Target, ribonuclease P protein component from a Flavobacteriales bacterium: MYKFPKKHRLCSQSDIERLFDENNYFIYENIKVYWNLVFSEENSIKVLFAVPKKIIPKAVHRNKIKRLTRESFRKNKKILKNKNKLHLGVIYLSPEIPNFNSLEEKIKVILQRINNRL

Starting binder, a nanobody (VHH) of 126 residues: QVQLQESGGGLVQAGGSLTLSCAVSGLIEYISKMGWFRQAPGKEREFVAAINWSGGSTYYTDSVKGRFTISRDNAKNTVFLQMNSLKPEDTAVYYCAADVFHTSVKFTRVKYADYWGQGTQVTVSS

The two are predicted to dock like this:
């Protein structure tokens, strides 16, 4: 069974707190993206995906959206050409349950925008 | 999605004044910063002025400081560029632009623009 790679999961509590405390973000089509670029000789990408219960009440739907978003990111992460540590928080804020193609197009745009700022 | 529409361009004598307007519509709450850029014939588009959407802090390229003023009308979602003491070298197409990245980085580079207007011509004759 395929899973989103563990090396790309943002899990450190201190890194997650820093990501939100720095409060660097943009919003594209009801997806809020926090990002933090940390100077380092290590080139890495770590991502947190969230679907708020307030927006999507049913867990089965939240899990589907998380799965689709992770897959969209996995397929398209090569768009990012970061030279340093890149931490991302991707927050799904739409009440709609997306199909994969529409979500992937949004994720591509999001990644292109981030890359333009690296 | 954000839409930007410039107006107010035209022909003016050196030493004269013009006010450019940029009407902002759509998902305005996504905007972090607004700016004016310009492109002279045969040259690359360059930064002129920017304003933070929240707090109203402003920034200018050195060649326009003291002559140009960027401002915002909170009620009408309109950004202005007041251009005084105009010089022939100010001749360009002026573009309104929006930066939707909420960061401390100043909106002084073309690559930071996520949305553009169509541009308005300013011609300064000697």
């Amino acid at each position: 069974m395929y899973k989103f790679p563990k090396k790309h999961r943002l899990c450190s509590q201190s890194d997650i707190e820093r990501l939100f405390d720095e409060n660097n973000y943009f919003i594209y089509e009801n997806i809020k993206v926090y990002w933090n670029l940390v100077f380092s000789e290590e080139n890495s990408i770590k991502v947190l995906f969230a679907v708020p219960k307030k927006i999507i009440p049913k867990a089965v739907h939240r899990n589907k959206i998380k799965r689709l978003t992770r897959e969209s990111f996995r397929k398209n992460k090569k768009i990012l050409k970061n030279k340093n540590k890149l931490h991302l928080g991707v927050i799904y804020l739409s009440p709609e349950i997306p199909n994969f193609n529409s979500l992937e197009e949004k994720i591509k745009v999001i990644l292109q925008r981030i890359n333009n700022r690296l | 999605q954000v839409q930007l529409q410039e107006s107010g361009g035209g022909l003016v004598q050196a030493g004269g004044s013009l006010t450019l307007s940029c009407a902002v519509s759509g998902l305005i709450e996504y905007i972090s910063k607004m700016g004016w850029f310009r492109q002279a014939p045969g040259k690359e588009r360059e930064f002129v002025a920017a304003i933070n959407w929240s707090g109203g802090s402003t920034y200018y390229t050195d060649s326009v400081k003291g002559r140009f003023t960027i401002s915002r009308d909170n009620a009408k979602n309109t950004v202005f560029l007041q251009m005084n003491s105009l010089k022939p070298e100010d001749t360009a197409v002026y573009y309104c632009a929006a930066d939707v990245f909420h960061t401390s980085v100043k909106f002084t580079r073309v690559k930071y623009a996520d949305y553009w207007g169509q541009g308005t011509q300013v011609t300064v004759s000697s």

The site on the target combines a strand surface (Y25, F26, I27, Y28 and W35), the adjoining loop residues N23, N24 and E29, and a helical stretch bearing R113, I114, N116 and R117. It thus offers aromatic side chains and strand backbone beside two positive charges. The nanobody meets it mainly through CDR3, with a contribution from CDR1. Residues are numbered sequentially along each chain, not by an antibody convention.

All structures and effects on binding are computed, and none has been tested by experiment. Each candidate is built on, and compared with, the best design so far, called the incumbent.

The first candidate carries Y112W. Binder Y112, in CDR3, packs against target R117 and hydrogen-bonds to it through the backbone. The mutation is predicted to be strongly harmful, and the starting design remains the incumbent. No reliable bound arrangement emerges for the variant, so its contacts cannot be read. The larger indole may not fit the space beside the arginine.

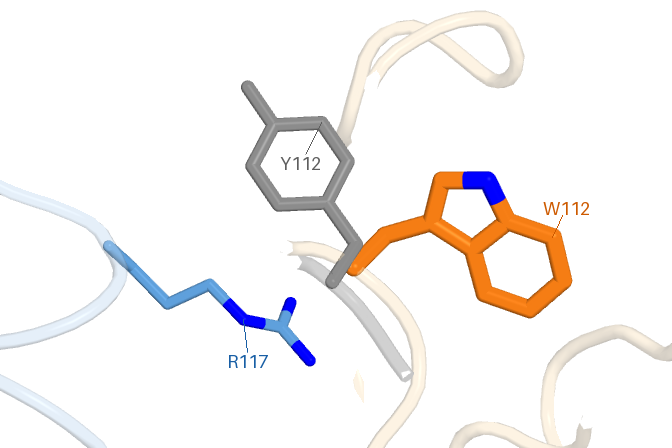
Y112W laid onto the incumbent's pose near target R117, with the old side chain in gray, the new one in orange and the target in blue. Only one of the repeated predictions is pictured each time, with dashes for its possible hydrogen bonds; the text goes by what most predictions agree on, which may be fewer bonds.

Y112F changes the same tyrosine, removing the hydroxyl from the ring that rests on target R117. This is predicted to be harmless, though it brings no gain and is not adopted. F112 keeps both the packing and the backbone hydrogen bond. Together, the two substitutions suggest that ring size matters here and the hydroxyl does not.

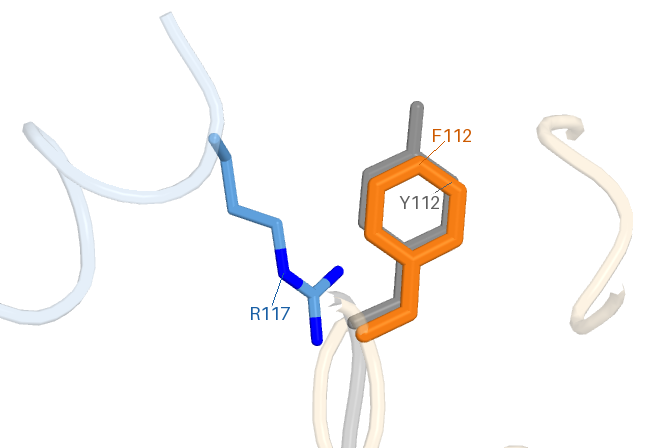
Y112F beside target R117.

V100D replaces a CDR3 valine that only grazes target Y25, F26 and R113. The mutation is predicted to be helpful, and the candidate becomes the incumbent. D100 forms a salt bridge with target R113, and binder Q1 gains a hydrogen bond to the backbone of target E29. Binder T103 loses its packing on target W35, and binder Y115 its hydrogen bond to R113. The likely benefit is that a little-used hydrophobic side chain gives way to one that complements a nearby positive charge.

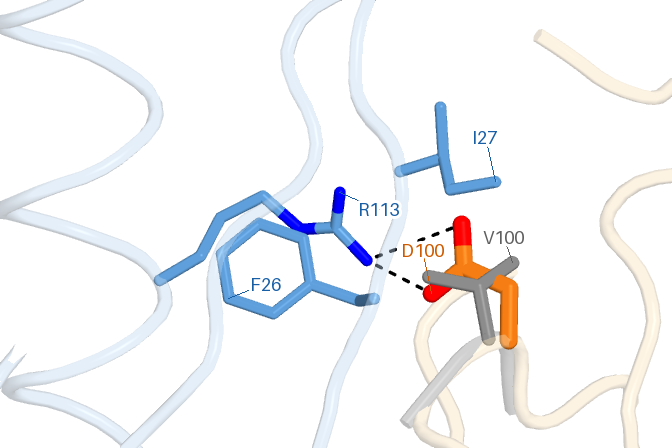
V100D with target F26, I27 and R113.

D100Q then substitutes a longer, neutral amide for the aspartate paired with target R113. It is predicted to be harmful, so D100 stays. Q100 packs on target F26 and R113 and hydrogen-bonds to both R113 and the backbone of target I27. These more varied contacts apparently do not make up for the lost salt bridge.

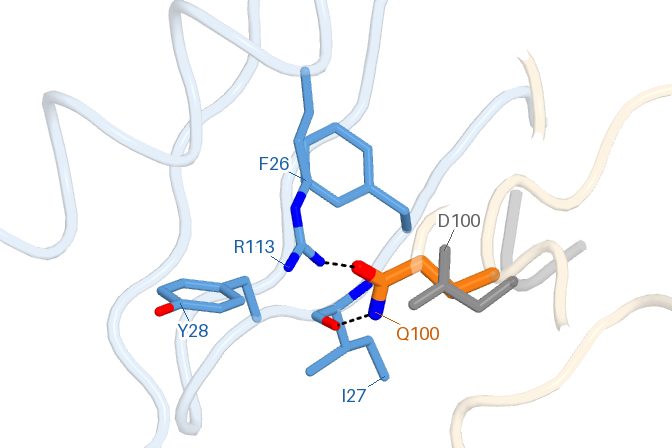
D100Q with target F26, I27, Y28 and R113.

The mutation H102S falls where CDR3 meets the target strand. Binder H102 pairs backbone to backbone with target Y25, makes a further hydrogen bond to it and packs against it. The predicted effect is severely harmful, and the histidine is retained. The model cannot place the serine variant on the target with confidence. Serine can still offer backbone hydrogen bonds, so the result suggests that the pairing needs support from a larger side chain lying against Y25.

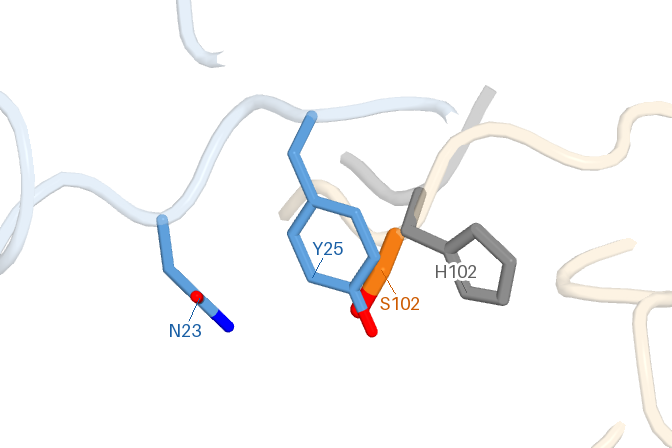
H102S with target N23 and Y25.

D100N exchanges the binder carboxylate that bridges to target R113 for an amide of nearly the same shape. This is predicted to be very harmful, and the incumbent stands. The variant has no dependable docked structure. With aspartate ahead of valine, glutamine and asparagine, negative charge is the probable advantage at this position, although the contacts do not explain why asparagine fares so poorly.

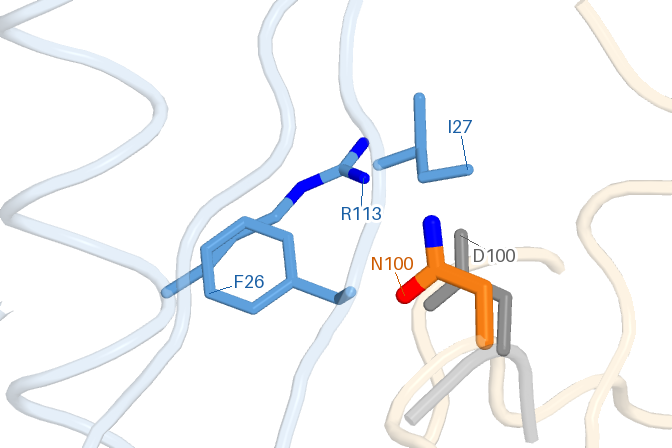
D100N with target F26, I27 and R113.

The next candidate, T103D+D114N, adds an acid at one CDR3 position and removes one at another. In the incumbent, binder T103 packs on target N24, while binder D114 forms salt bridges with target R113 and R117. The pair is predicted to be helpful, and both mutations are carried forward. D103 packs on target N24 and W35 and makes its own salt bridge with R117, whereas N114 simply packs on R113. Binder Y112 loses its backbone hydrogen bond to R117, and binder K33 in CDR1 now lies near that arginine, a potentially repulsive pairing. The acid may be better placed at 103 than at 114, but this comparison cannot divide the credit between the mutations.

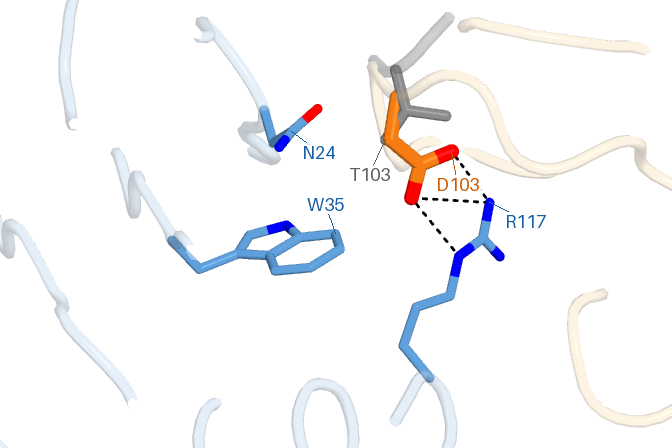
T103D, from the candidate T103D+D114N, with target N24, W35 and R117.

H102K+V105R introduces two basic residues into CDR3. Binder H102 holds target Y25 through packing and hydrogen bonds, and binder V105 packs on target R117. The combination is predicted to be harmful and is set aside. K102 preserves the backbone pairing and packing with Y25 but lacks the additional hydrogen bond. R105 packs on R117 and bonds to its backbone, while bringing like charges together. Elsewhere, binder K111 gains packing on target N116 and binder Y112 recovers its bond to R117, but binder Q1 and D103 lose their packing on target Y28 and W35, respectively. Charge repulsion or the weaker hold on Y25 could be responsible, and neither mutation can be blamed individually.

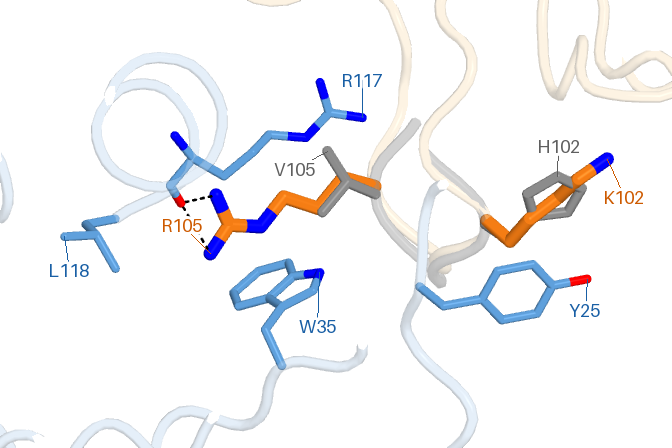
H102K+V105R with target Y25, W35, R117 and L118.

F101T puts a small, branched, polar residue in place of the CDR3 phenylalanine that packs among target F26, W35, R113 and R117. Its predicted effect is neutral, and the incumbent keeps F101. T101 still packs on F26, W35 and R117, and it hydrogen-bonds to R113. Binder N114 also gains a hydrogen bond to R113 and binder K111 packs on target N116, while binder Q1 comes away from target Y28. An aromatic ring seems dispensable here, perhaps because new polar contacts offset the smaller hydrophobic surface.

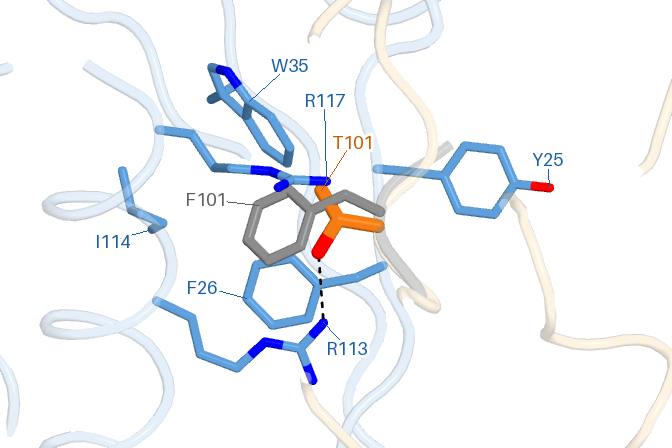
F101T with target Y25, F26, W35, R113, I114 and R117.

F101H offers a polar ring to the same cluster of target aromatics and arginines that F101 touches. This mutation is predicted to be harmful and is not kept. H101 packs on target F26, R113 and R117 but no longer on W35. Phenylalanine and threonine both reach W35, so that contact may matter more than aromatic character. Histidine also lacks the hydrogen bond to R113 that threonine supplies.

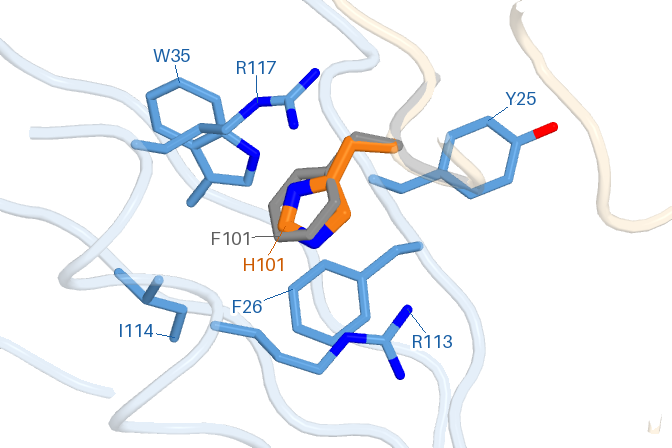
F101H with target Y25, F26, W35, R113, I114 and R117.

N114D restores the original aspartate where binder N114 packs on target R113, leaving D103 in place. The reversion is predicted to be harmful, so the asparagine remains. D114 packs on R113 and forms a salt bridge with it, but does not regain its earlier bridge to target R117. Binder Q1 trades packing on target Y28 for a hydrogen bond to the backbone of target I27. The comparison isolates a preference for asparagine in this background, which the direct contacts do not explain. With binder D99, D100 and D103 already serving the two arginines, another acid may add more crowding of negative charge than attraction.

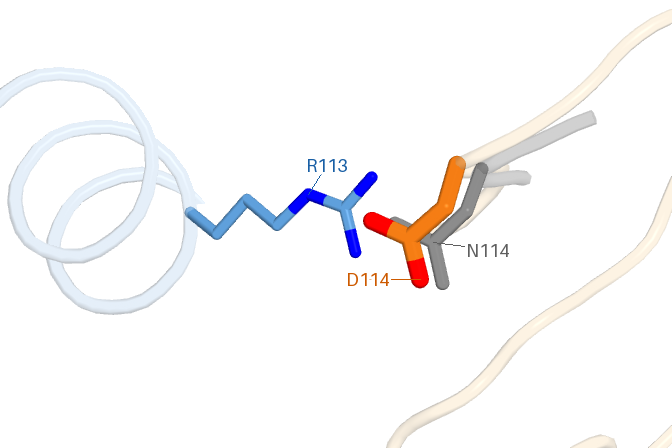
N114D beside target R113.

D103Y places a large aromatic residue where binder D103 packs on target N24 and W35 and forms a salt bridge with R117. The candidate is rejected, the mutation being predicted to be strongly harmful. Y103 keeps both packing contacts but makes only a hydrogen bond to R117. Binder Y112 and N114 gain hydrogen bonds to target R117 and R113, respectively, and binder K33 is no longer close to R117. That these apparent gains do not compensate points to the importance of the salt bridge.

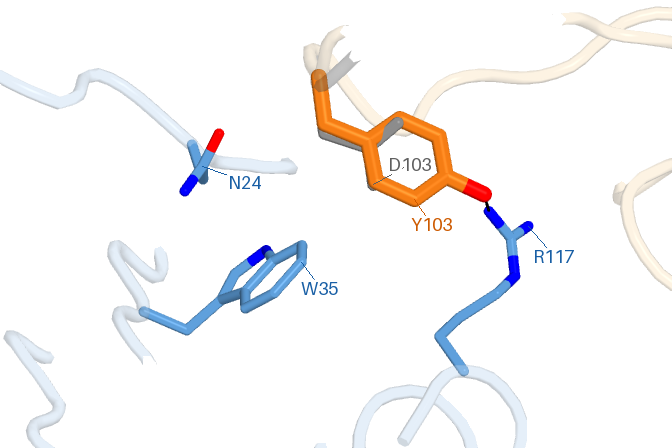
D103Y with target N24, W35 and R117.

D103Q gives the same position, in contact with target N24, W35 and R117, a flexible neutral amide. It too is predicted to be very harmful, and D103 is retained. Q103 packs on N24 and W35 and hydrogen-bonds to R117. Again binder Y112 recovers its backbone bond and binder K33 ceases to sit near R117. Two quite different neutral residues thus preserve the packing yet fare much worse, which implicates the missing charge more than side-chain bulk.

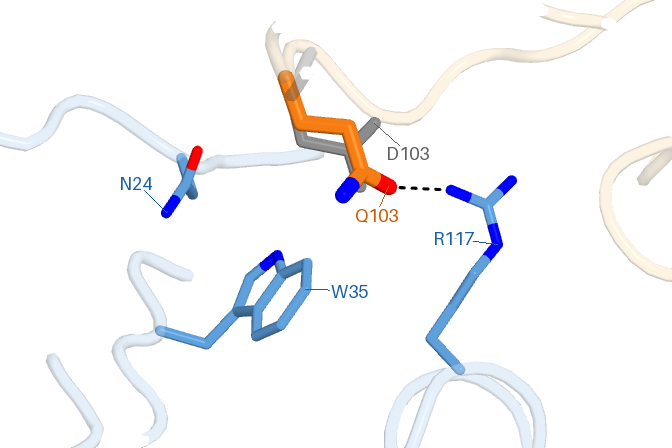
D103Q with target N24, W35 and R117.

K111S shortens a CDR3 lysine that makes only glancing contact with target N116 and L118. The mutation is predicted to be harmless but no improvement, leaving the incumbent unchanged. S111 has no persistent contact with the target. The lysine side chain probably contributes little at this edge of the interface.

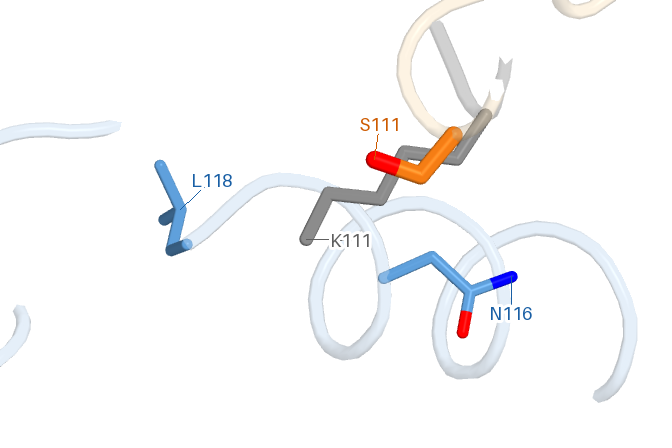
K111S with target N116 and L118.

D99Q neutralizes the CDR3 aspartate that has formed a salt bridge with target R117 since the starting design. This is predicted to be severely harmful, and the aspartate stays. Modeling yields no trustworthy complex for the variant. A plausible reading is that D99 helps fix the loop against R117, a role that binder D103 cannot fill alone.

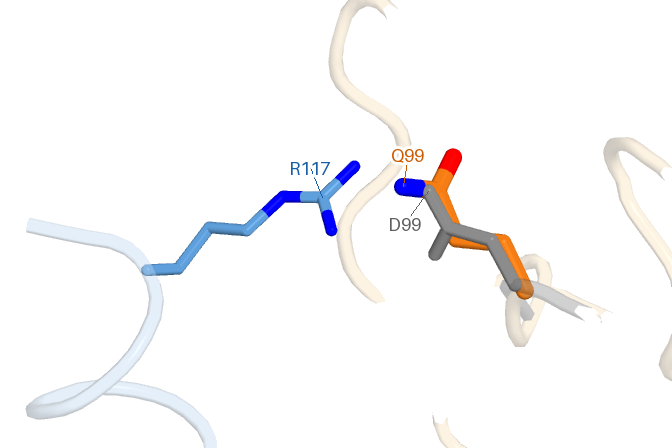
D99Q laid onto the incumbent's pose near target R117.

Y30I lies in CDR1. Binder Y30 packs on target I27, and the hydrogen bond it made to target N30 in the starting design is absent from the incumbent. The mutation is predicted to be helpful and is adopted. I30 keeps the packing on I27, and binder Q1 gains packing on target E29. A compact aliphatic residue may fit I27 better and let the binder's N-terminus settle against the target, although the contacts change too little to establish this.

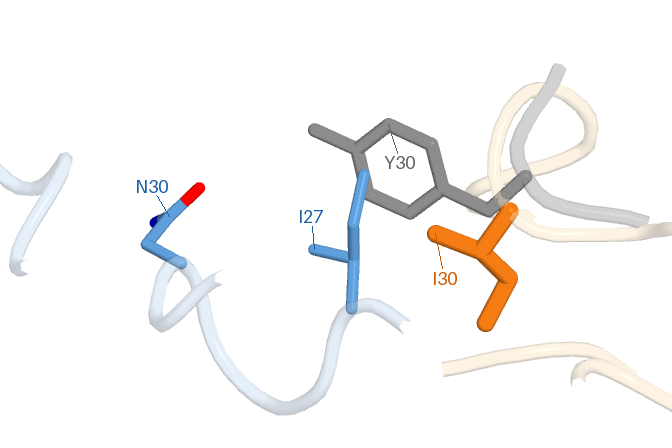
Y30I with target I27 and N30.

The best design overall carries Y30I+V100D+T103D+D114N. It is predicted to bind far better than the starting nanobody, with a confidently modeled interface.

Final sequence: QVQLQESGGGLVQAGGSLTLSCAVSGLIEIISKMGWFRQAPGKEREFVAAINWSGGSTYYTDSVKGRFTISRDNAKNTVFLQMNSLKPEDTAVYYCAADDFHDSVKFTRVKYANYWGQGTQVTVSS

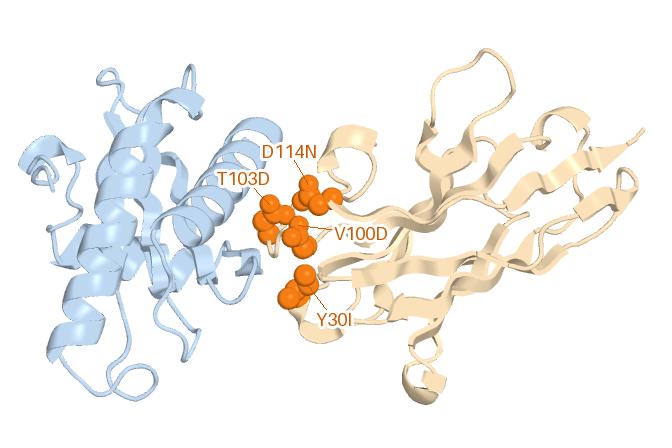
The final complex, with the target in pale blue, the binder in pale orange and the side chains that differ from the start as orange spheres.

For this target, the predictions favor a CDR3 that presents well-placed acids to the two helical arginines: binder D99 and D103 to target R117, and binder D100 to target R113. Every neutral replacement of these aspartates is predicted to be harmful, even when it offers hydrogen bonds instead. Placement appears to count for more than total charge, since neutral asparagine is preferred at binder position 114 once the other acids are present.

Along the target strand, the predictions favor histidine at binder position 102 to pair with and pack against Y25, and isoleucine at position 30 against I27. Position 101 accepts phenylalanine or threonine, both of which reach target F26 and W35. Position 112 accepts tyrosine or phenylalanine against target R117, and the side chain at 111 seems to matter little. The models argue against tryptophan at 112, serine at 102 and histidine at 101, and, less conclusively, against adding basic residues to CDR3 near this already positive surface.